Engineer: An arginine sits among greasy side chains at my site on shikimate kinase from Bacillaceae, and I have a 76-residue minibinder against it.

Target: MATSIDETILLTGFMGSGKTMIGEALAKKLNKPFADIDKIIEEKEGMPIKDIFKKEGEAAFRAKEKAEITNYLTGANVENAVVSVGGGAFLQEDIRDLCMENATVVFLHISWQAWLDRMDMLVATRPVLHGKTISEIRSLYEERQAIYARHHLKITVDGLDPEEASGKIITAF

Starting binder: NDSDNLSDEEQQELVRTLTLLLVNMSDSDAIEMLRLAKPQMSPSVLRKLRDRLQEEAENGSEAAADVLEFHEYIMR

Predicted complex (target, then binder):
């Protein structure tokens, strides 16, 4: 699919890359609706994800997640939007295929060092990682990077706030 | 598991760091982090993580209580 700023734009990226805040800013700039798939599920179920897990388990949550992504990308009368999906959803190959076929997939890339900087700011302690903890957490980060190879646009968000990052996305179209 | 080579003190530091990250994440991100940690962390680290989350939940952290529920489902 050729990239078009007027079509649905789907944001993916590692936890802490800013998918929701950047997505909101981007949707506002483009005068498009913003859809956070996790929030939509919570609204439809009338309960937070934790309660869906407790009541029905992870497999049921993943099925709802897939159903909502599918509906938002291929459903009749669904307005083109900015959509954010969690990394867990993007682990599923059929979801990756669906996203690549029906939206412009924008990978919000955050480098290891920029991710550490954000975690340090998030928890108000510095440094958050010490000694051998660094290599253990980095291993988690590196393990997840391969799934994000599936994208149309890669936008590095290091050091950018949501206004800057959303502007950078627009320029890359 | 690479964490099998950690001393008890290093495991406690890793657990402290994981707890801090997890309780400051959204539900979806915390679930993803736990899924990612499960095959890479030793049973000792995962057990210590559960125990710390329970301790923080008992001390009033709602975020820790939420993450503890995810931990119990994911680690079954």
């Amino acid at each position: 699919m050729a990239t078009s700023i007027d079509e649905t734009i789907l944001l993916t990226g590692f936890m802490g890359s800013g998918k929701t805040m950047i997505g909101e800013a981007l949707a506002k700039k483009l005068n498009k609706p913003f859809a956070d798939i996790d929030k939509i599920i919570e609204e439809k179920e009338g309960m937070p994800i934790k309660d869906i897990f407790k009541k029905e388990g992870e497999a049921a949550f993943r099925a709802k997640e897939k159903a909502e992504i599918t509906n938002y990308l291929t459903g009749a009368n669904v307005e083109n939007a900015v959509v954010s999906v969690g990394g867990g959803a993007f682990l599923q190959e059929d979801i990756r295929d669906l996203c690549m076929e029906n939206a412009t997939v924008v990978f919000l890339h955050i480098s290891w060092q920029a991710w550490l900087d954000r975690m340090d700011m998030l928890v108000a302690t510095r440094p958050v990682l010490h000694g051998k903890t660094i290599s253990e957490i980095r291993s988690l980060y590196e393990e997840r990077q391969a799934i994000y190879a599936r994208h149309h646009l890669k936008i590095t968000v290091d050091g950018l706030d949501p206004e800057e990052a959303s502007g950078k996305i627009i320029t890359a179209f | 598991n690479d964490s099998d080579n950690l001393s008890d003190e290093e495991q406690q530091e890793l657990v402290r760091t994981l707890t801090l990250l997890l309780v400051n994440m959204s539900d979806s991100d915390a679930i993803e982090m736990l899924r990612l940690a499960k095959p890479q962390m030793s049973p000792s680290v995962l057990r210590k993580l559960r125990d710390r989350l329970q301790e923080e939940a008992e001390n009033g952290s709602e975020a820790a209580a939420d993450v503890l529920e995810f931990h119990e489902y994911i680690m079954r």

Analyst: Every structure and binding effect here comes from computation, with none measured. Each variant faces the incumbent, the best design so far. Changes are always in the binder, and the residues they contact are the target's.

Engineer: Would ordering Q40V give me a better binder than I have now?

Analyst: Q40, in helix 2, hydrogen-bonds to S139 and rests on L140. No, the prediction is a worse binder. Valine keeps L140 but loses the hydrogen bond, and binder L36 slips off L140 and E143. Either loss could matter.

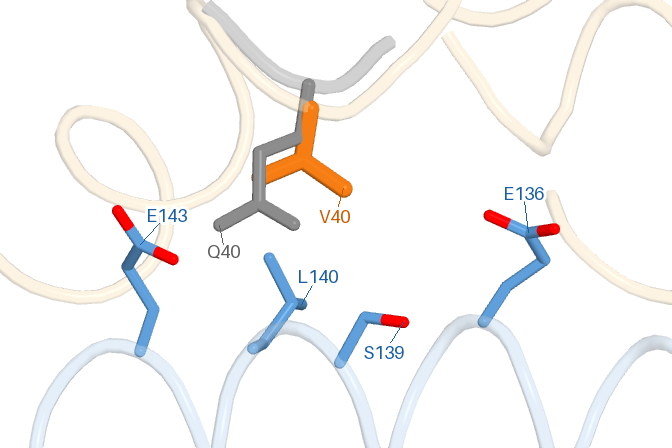
Q40V near target S139, L140 and E143, with the old side chain gray, the new one orange and target residues blue. In every panel, a dashed line is a polar contact in that particular model; the text goes by what most predictions agree on, which may be fewer bonds.

Engineer: What's the verdict on D2P, E32F and F70V?

Analyst: Loop residue D2 lies near like-charged E136. E32, in helix 2, touches M15 and G87 and salt-bridges that arginine, R144. F70, in helix 4, covers K50 and F53. Unfavorable: weaker predicted binding. F32 fits against R144 but cannot pair with its charge, V70 leaves F53, and P2 grazes E136. The lost bridge and aromatic contact are both plausible causes.

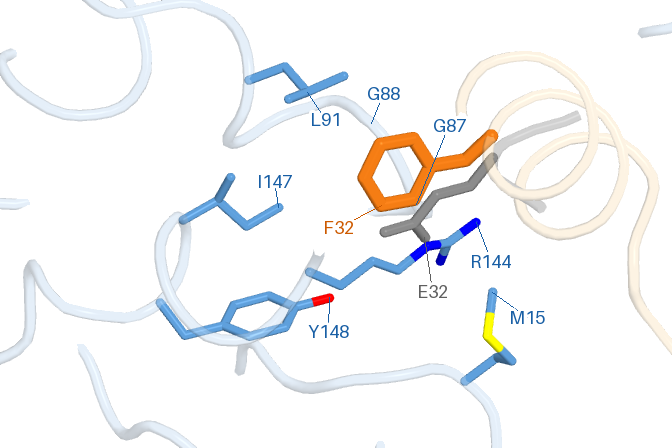
E32F among target M15, G87, L91 and R144.

Engineer: What do R35P, M41V and Y73R do to binding?

Analyst: R35, in helix 2, salt-bridges E58, and loop residue M41 touches L140. Y73, in helix 4, meets F53, G57 and the K54 backbone. Modelled binding weakens greatly. No reliable pose emerges, so the new contacts are unknown. Proline may break helix 2, but its effect isn't isolated.

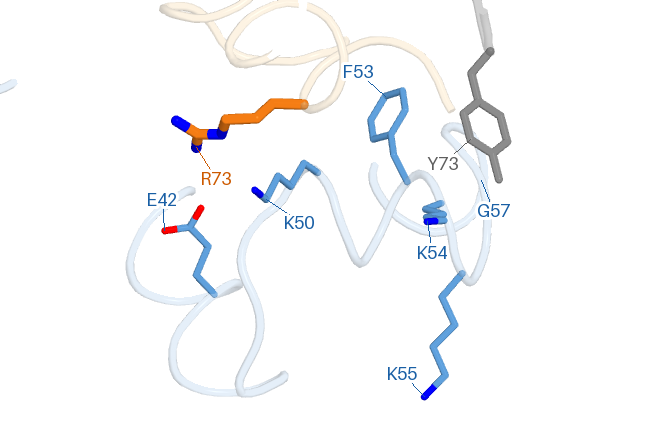
Y73R, overlaid on the incumbent's pose, near target F53, K54 and G57.

Engineer: Is E13K something I'd regret ordering?

Analyst: E13, in helix 1, only brushes H130 and T133. Probably, as predicted binding gets worse. Lysine brushes the same pair, so the contacts don't explain it.

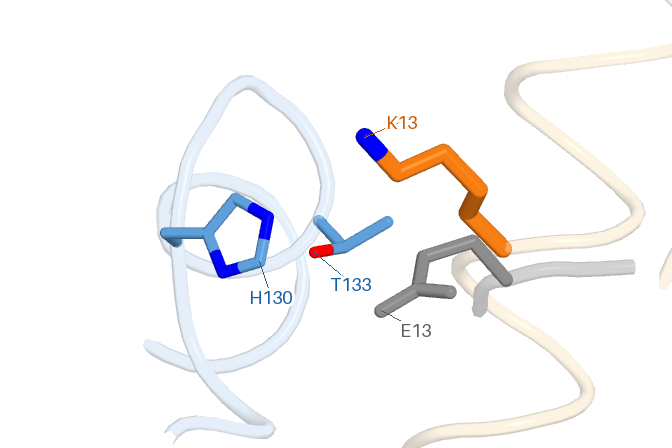
E13K beside target H130 and T133.

Engineer: Briefly: R35H with Y73Q, and binding?

Analyst: R35 pairs with E58, while Y73 meets F53, K54 and G57. Computed binding improves, making this the incumbent. H35 lies against E58 and hydrogen-bonds to it, while Q73 touches F53 and bonds to its backbone. Compact polar groups may fit this edge better, though neither change earns the credit alone.

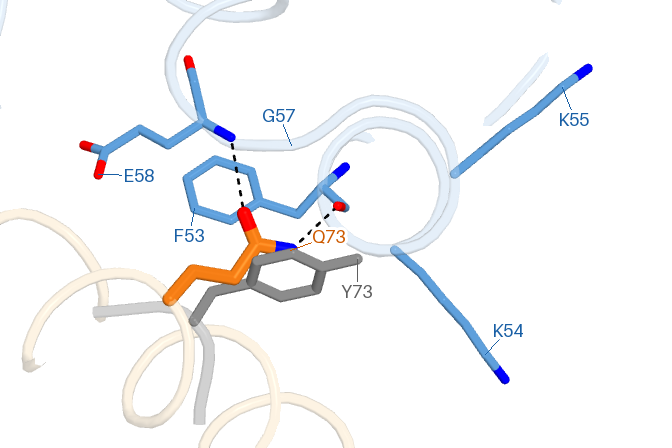
Y73Q near target F53, K54 and G57.

Engineer: Would L18W with L36Y give me a better binder?

Analyst: L18, in helix 1, touches I137, and L36, in helix 2, nestles among L140, E143 and R144. No, expect a worse one. W18 makes only glancing contact. Y36 keeps L140 and bonds to the E136 backbone, but leaves E143 and R144. The rings may be too bulky here.

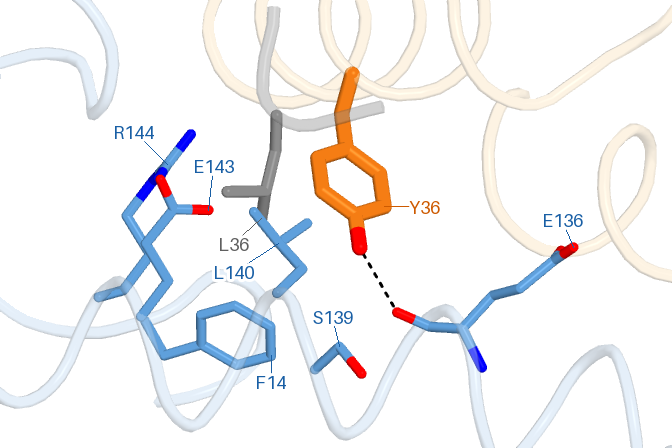
L36Y among target E136, L140, E143 and R144.

Engineer: What's the verdict on H35N, L36F and M41Q?

Analyst: H35 bonds to E58, L36 spans L140, E143 and R144, and M41 touches E136 and L140. Very unfavorable: much weaker predicted binding. N35 keeps the bond with less packing, F36 retains only L140, and Q41 leaves L140 while bonding to E136. Thinner packing is the likely cost.

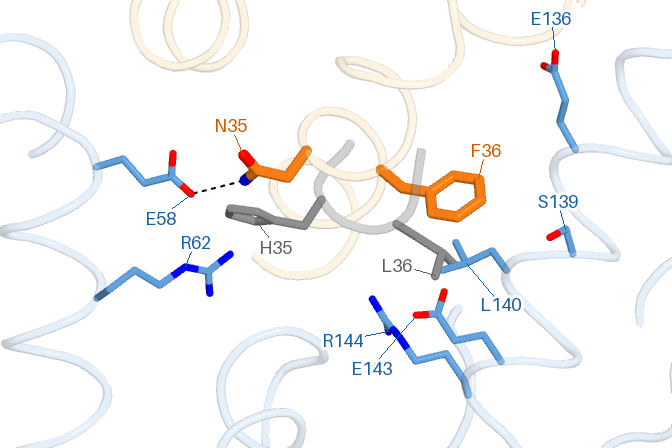
L36F and H35N with target E58, L140, E143 and R144.

Engineer: What do D29Y, M33W and D66S do?

Analyst: D29 and M33, in helix 2, touch M15, and D66, in helix 4, salt-bridges K50. Modelled binding holds steady, so the incumbent stays. Y29 contacts F14, M15 and G87 and bonds to K19 and the G13 backbone. W33 reaches F14, W115 and L140. S66 touches K50 without the bridge, perhaps cancelling those gains.

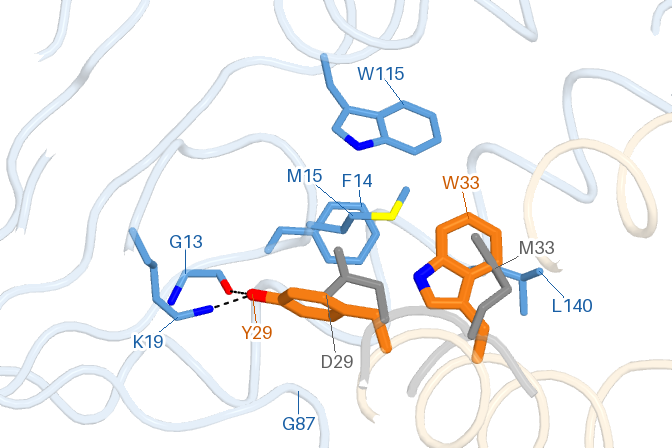
D29Y and M33W near target F14, M15, K19 and W115.

Engineer: Would I regret E10H with E69L?

Analyst: E10, in helix 1, grazes K132, and E69, in helix 4, leans on K54. Not really: predicted binding is unchanged, and neither is kept. H10 bonds to E136 and the K132 backbone, and L69 still meets K54. Packing lost at binder L6, L14 and H35 may offset the new bonds.

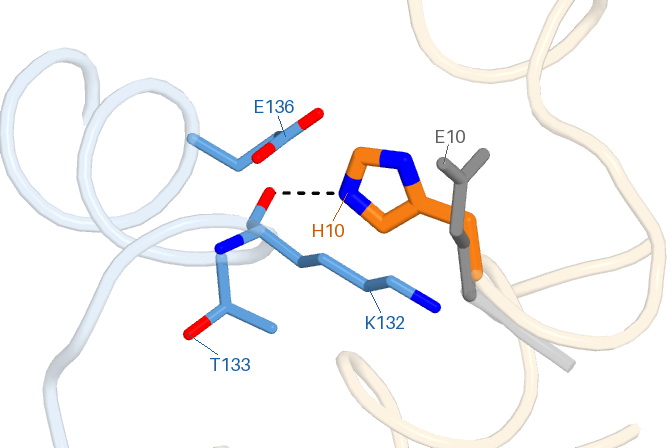
E10H beside target K132, T133 and E136.

Engineer: Briefly: E13N and binding?

Analyst: In this incumbent, E13 rests against T133. No real effect is predicted, so it isn't adopted. Asparagine only skims H130 and T133, suggesting that the glutamate's contact contributes little.

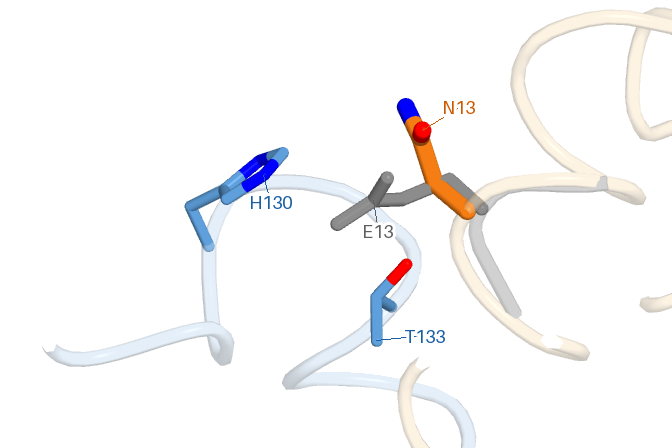
E13N beside target H130 and T133.

Engineer: Would E10T with E13S give me a better binder?

Analyst: E10 grazes K132 and E13 touches T133. No, an equivalent one by prediction, and the incumbent stands. T10 settles against K132 while S13 eases off T133, possibly an even trade.

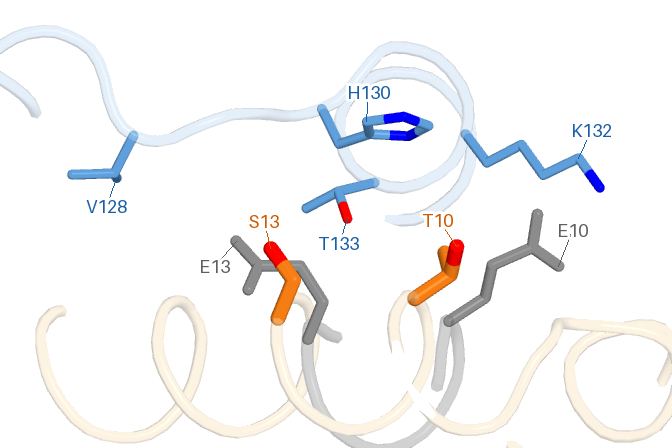
E13S and E10T near target H130, K132 and T133.

Engineer: What's the verdict on D2T with L18R?

Analyst: D2 sits near E136, and L18 against I137. Strongly unfavorable: far weaker computed binding. T2 hardly meets E136. R18 salt-bridges it and still touches I137, but binder L14 loses I137 and binder Q40 loses L140. A charge may be poorly tolerated on this greasy patch, though neither change is tested alone.

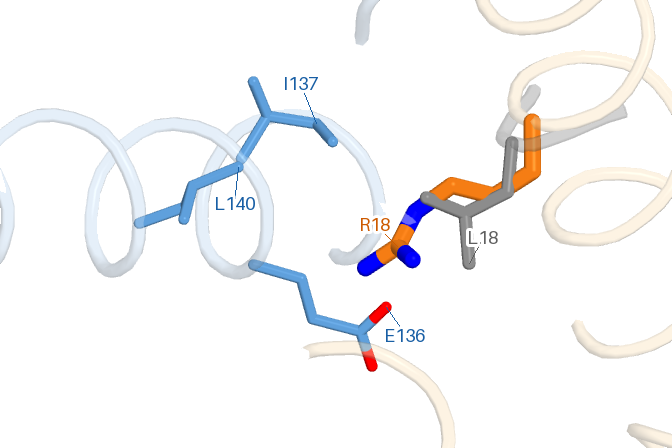
L18R near target E136, I137 and L140.

Engineer: What does N24R do to binding?

Analyst: N24, in helix 1, touches L122 and V123. Nothing notable is predicted, so asparagine stays. Arginine adds a bond to the L122 backbone but gives up V123, which may balance out.

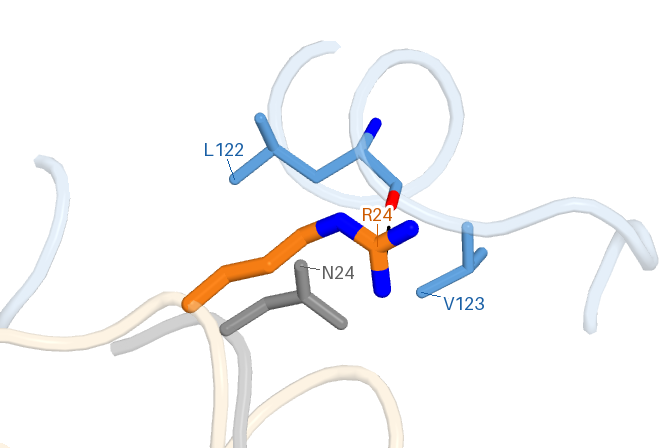
N24R beside target L122 and V123.

Engineer: Would I regret ordering N1S, E13N and T17V?

Analyst: N1, at the chain's tip, has no lasting contact. E13 touches T133, and T17, also in helix 1, touches V128. No, predicted binding improves, and this becomes the incumbent. S1 bonds to E136, and N13 to T133 and the V128 backbone. V17 tucks against V128, L129, T133 and I137, a largely nonpolar patch that plausibly suits valine. E13N alone is neutral, so the gain probably needs at least one of its companions.

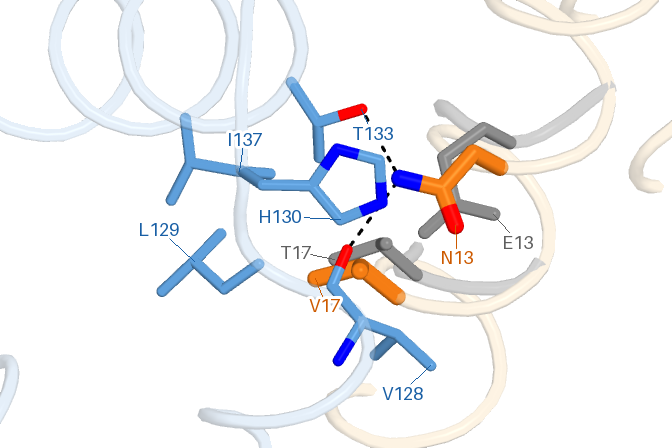
T17V and E13N among target V128, L129, T133 and I137.

Engineer: Briefly: D2N, L14S and Q40H?

Analyst: D2's backbone now bonds to E136, L14 in helix 1 covers E136 and I137, and Q40 touches L140. They impair modelled binding. S14 bonds to E136 and H40 to E143, but N2 disengages and binder S1 loses its bond. The new bonds apparently can't repay those losses and the missing leucine packing.

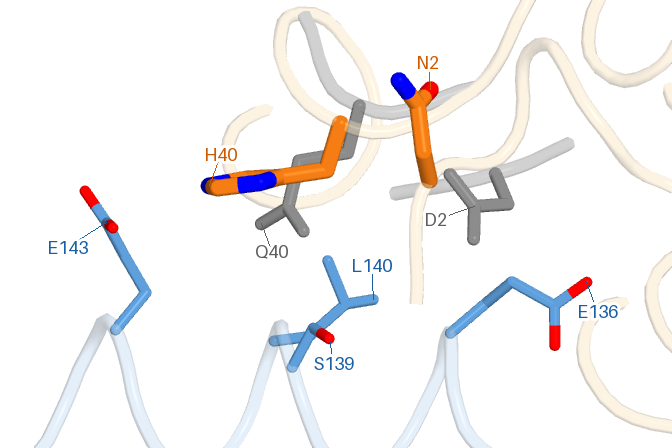
Q40H and D2N with target E136, L140 and E143.

Engineer: Would E10Q with L20Y give me a better binder?

Analyst: E10 now lies against K132, and L20, in helix 1, skims V123 and V128. No, a worse one is predicted. Q10 loosens from K132. Y20 reaches L122, A124 and T125, but binder N13 loses its hydrogen bonds and binder V17 leaves V128. The ring may nudge helix 1 out of place.

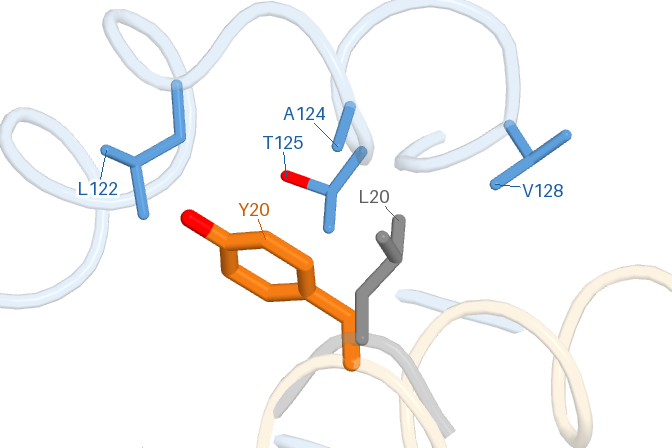
L20Y near target L122, A124, T125 and V128.

Engineer: What's the binding verdict on A37V?

Analyst: A37, in helix 2, scarcely reaches L140. Favorable: stronger predicted binding, and the change is kept. Valine sits against L140, its extra methyl groups probably filling a small nonpolar gap.

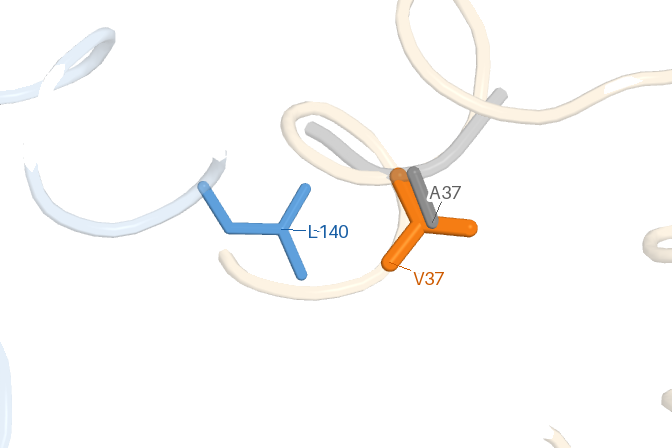
A37V beside target L140.

Engineer: Which design comes out best overall?

Analyst: That last incumbent, carrying N1S, E13N, T17V, R35H, A37V and Y73Q. It is predicted to bind far better than the start, with a confidently modelled interface.

Final binder: SDSDNLSDEEQQNLVRVLTLLLVNMSDSDAIEMLHLVKPQMSPSVLRKLRDRLQEEAENGSEAAADVLEFHEQIMR

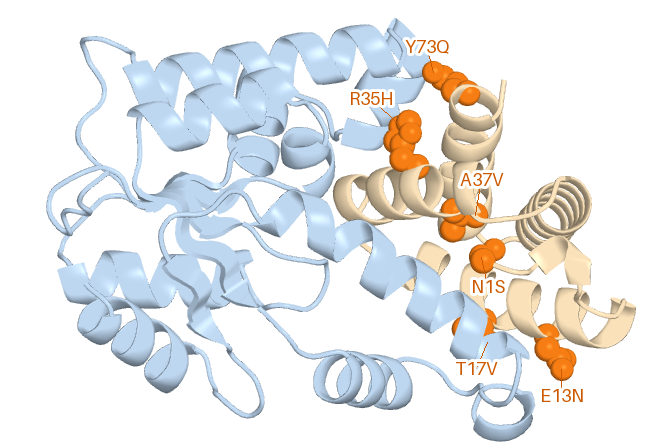
The final complex, with the target pale blue, the binder pale orange and side chains that differ from the start as orange spheres.

Engineer: So what does this target want from a binder?

Analyst: The predictions favor modest aliphatic side chains over target L129, I137 and L140, supplied by binder L14, V17, L18, L36, V37 and M41. Among the kept changes, only A37V shows a gain by itself.

Around that patch, they favor matched polar partners: binder E32 with target R144, H35 with target E58, N13 near target V128, and the N-terminus bonding to target E136. Target F53 takes packing from binder I31, F70 and Q73, and glutamine does better than valine at binder position 40.

They disfavor lysine at binder position 13. On the less certain evidence of grouped changes, they also disfavor rings at 18, 20 or 36, charge at 18, proline in helix 2, and shrinking L14 or F70. Extra contacts often bring no predicted gain when existing ones are lost in exchange.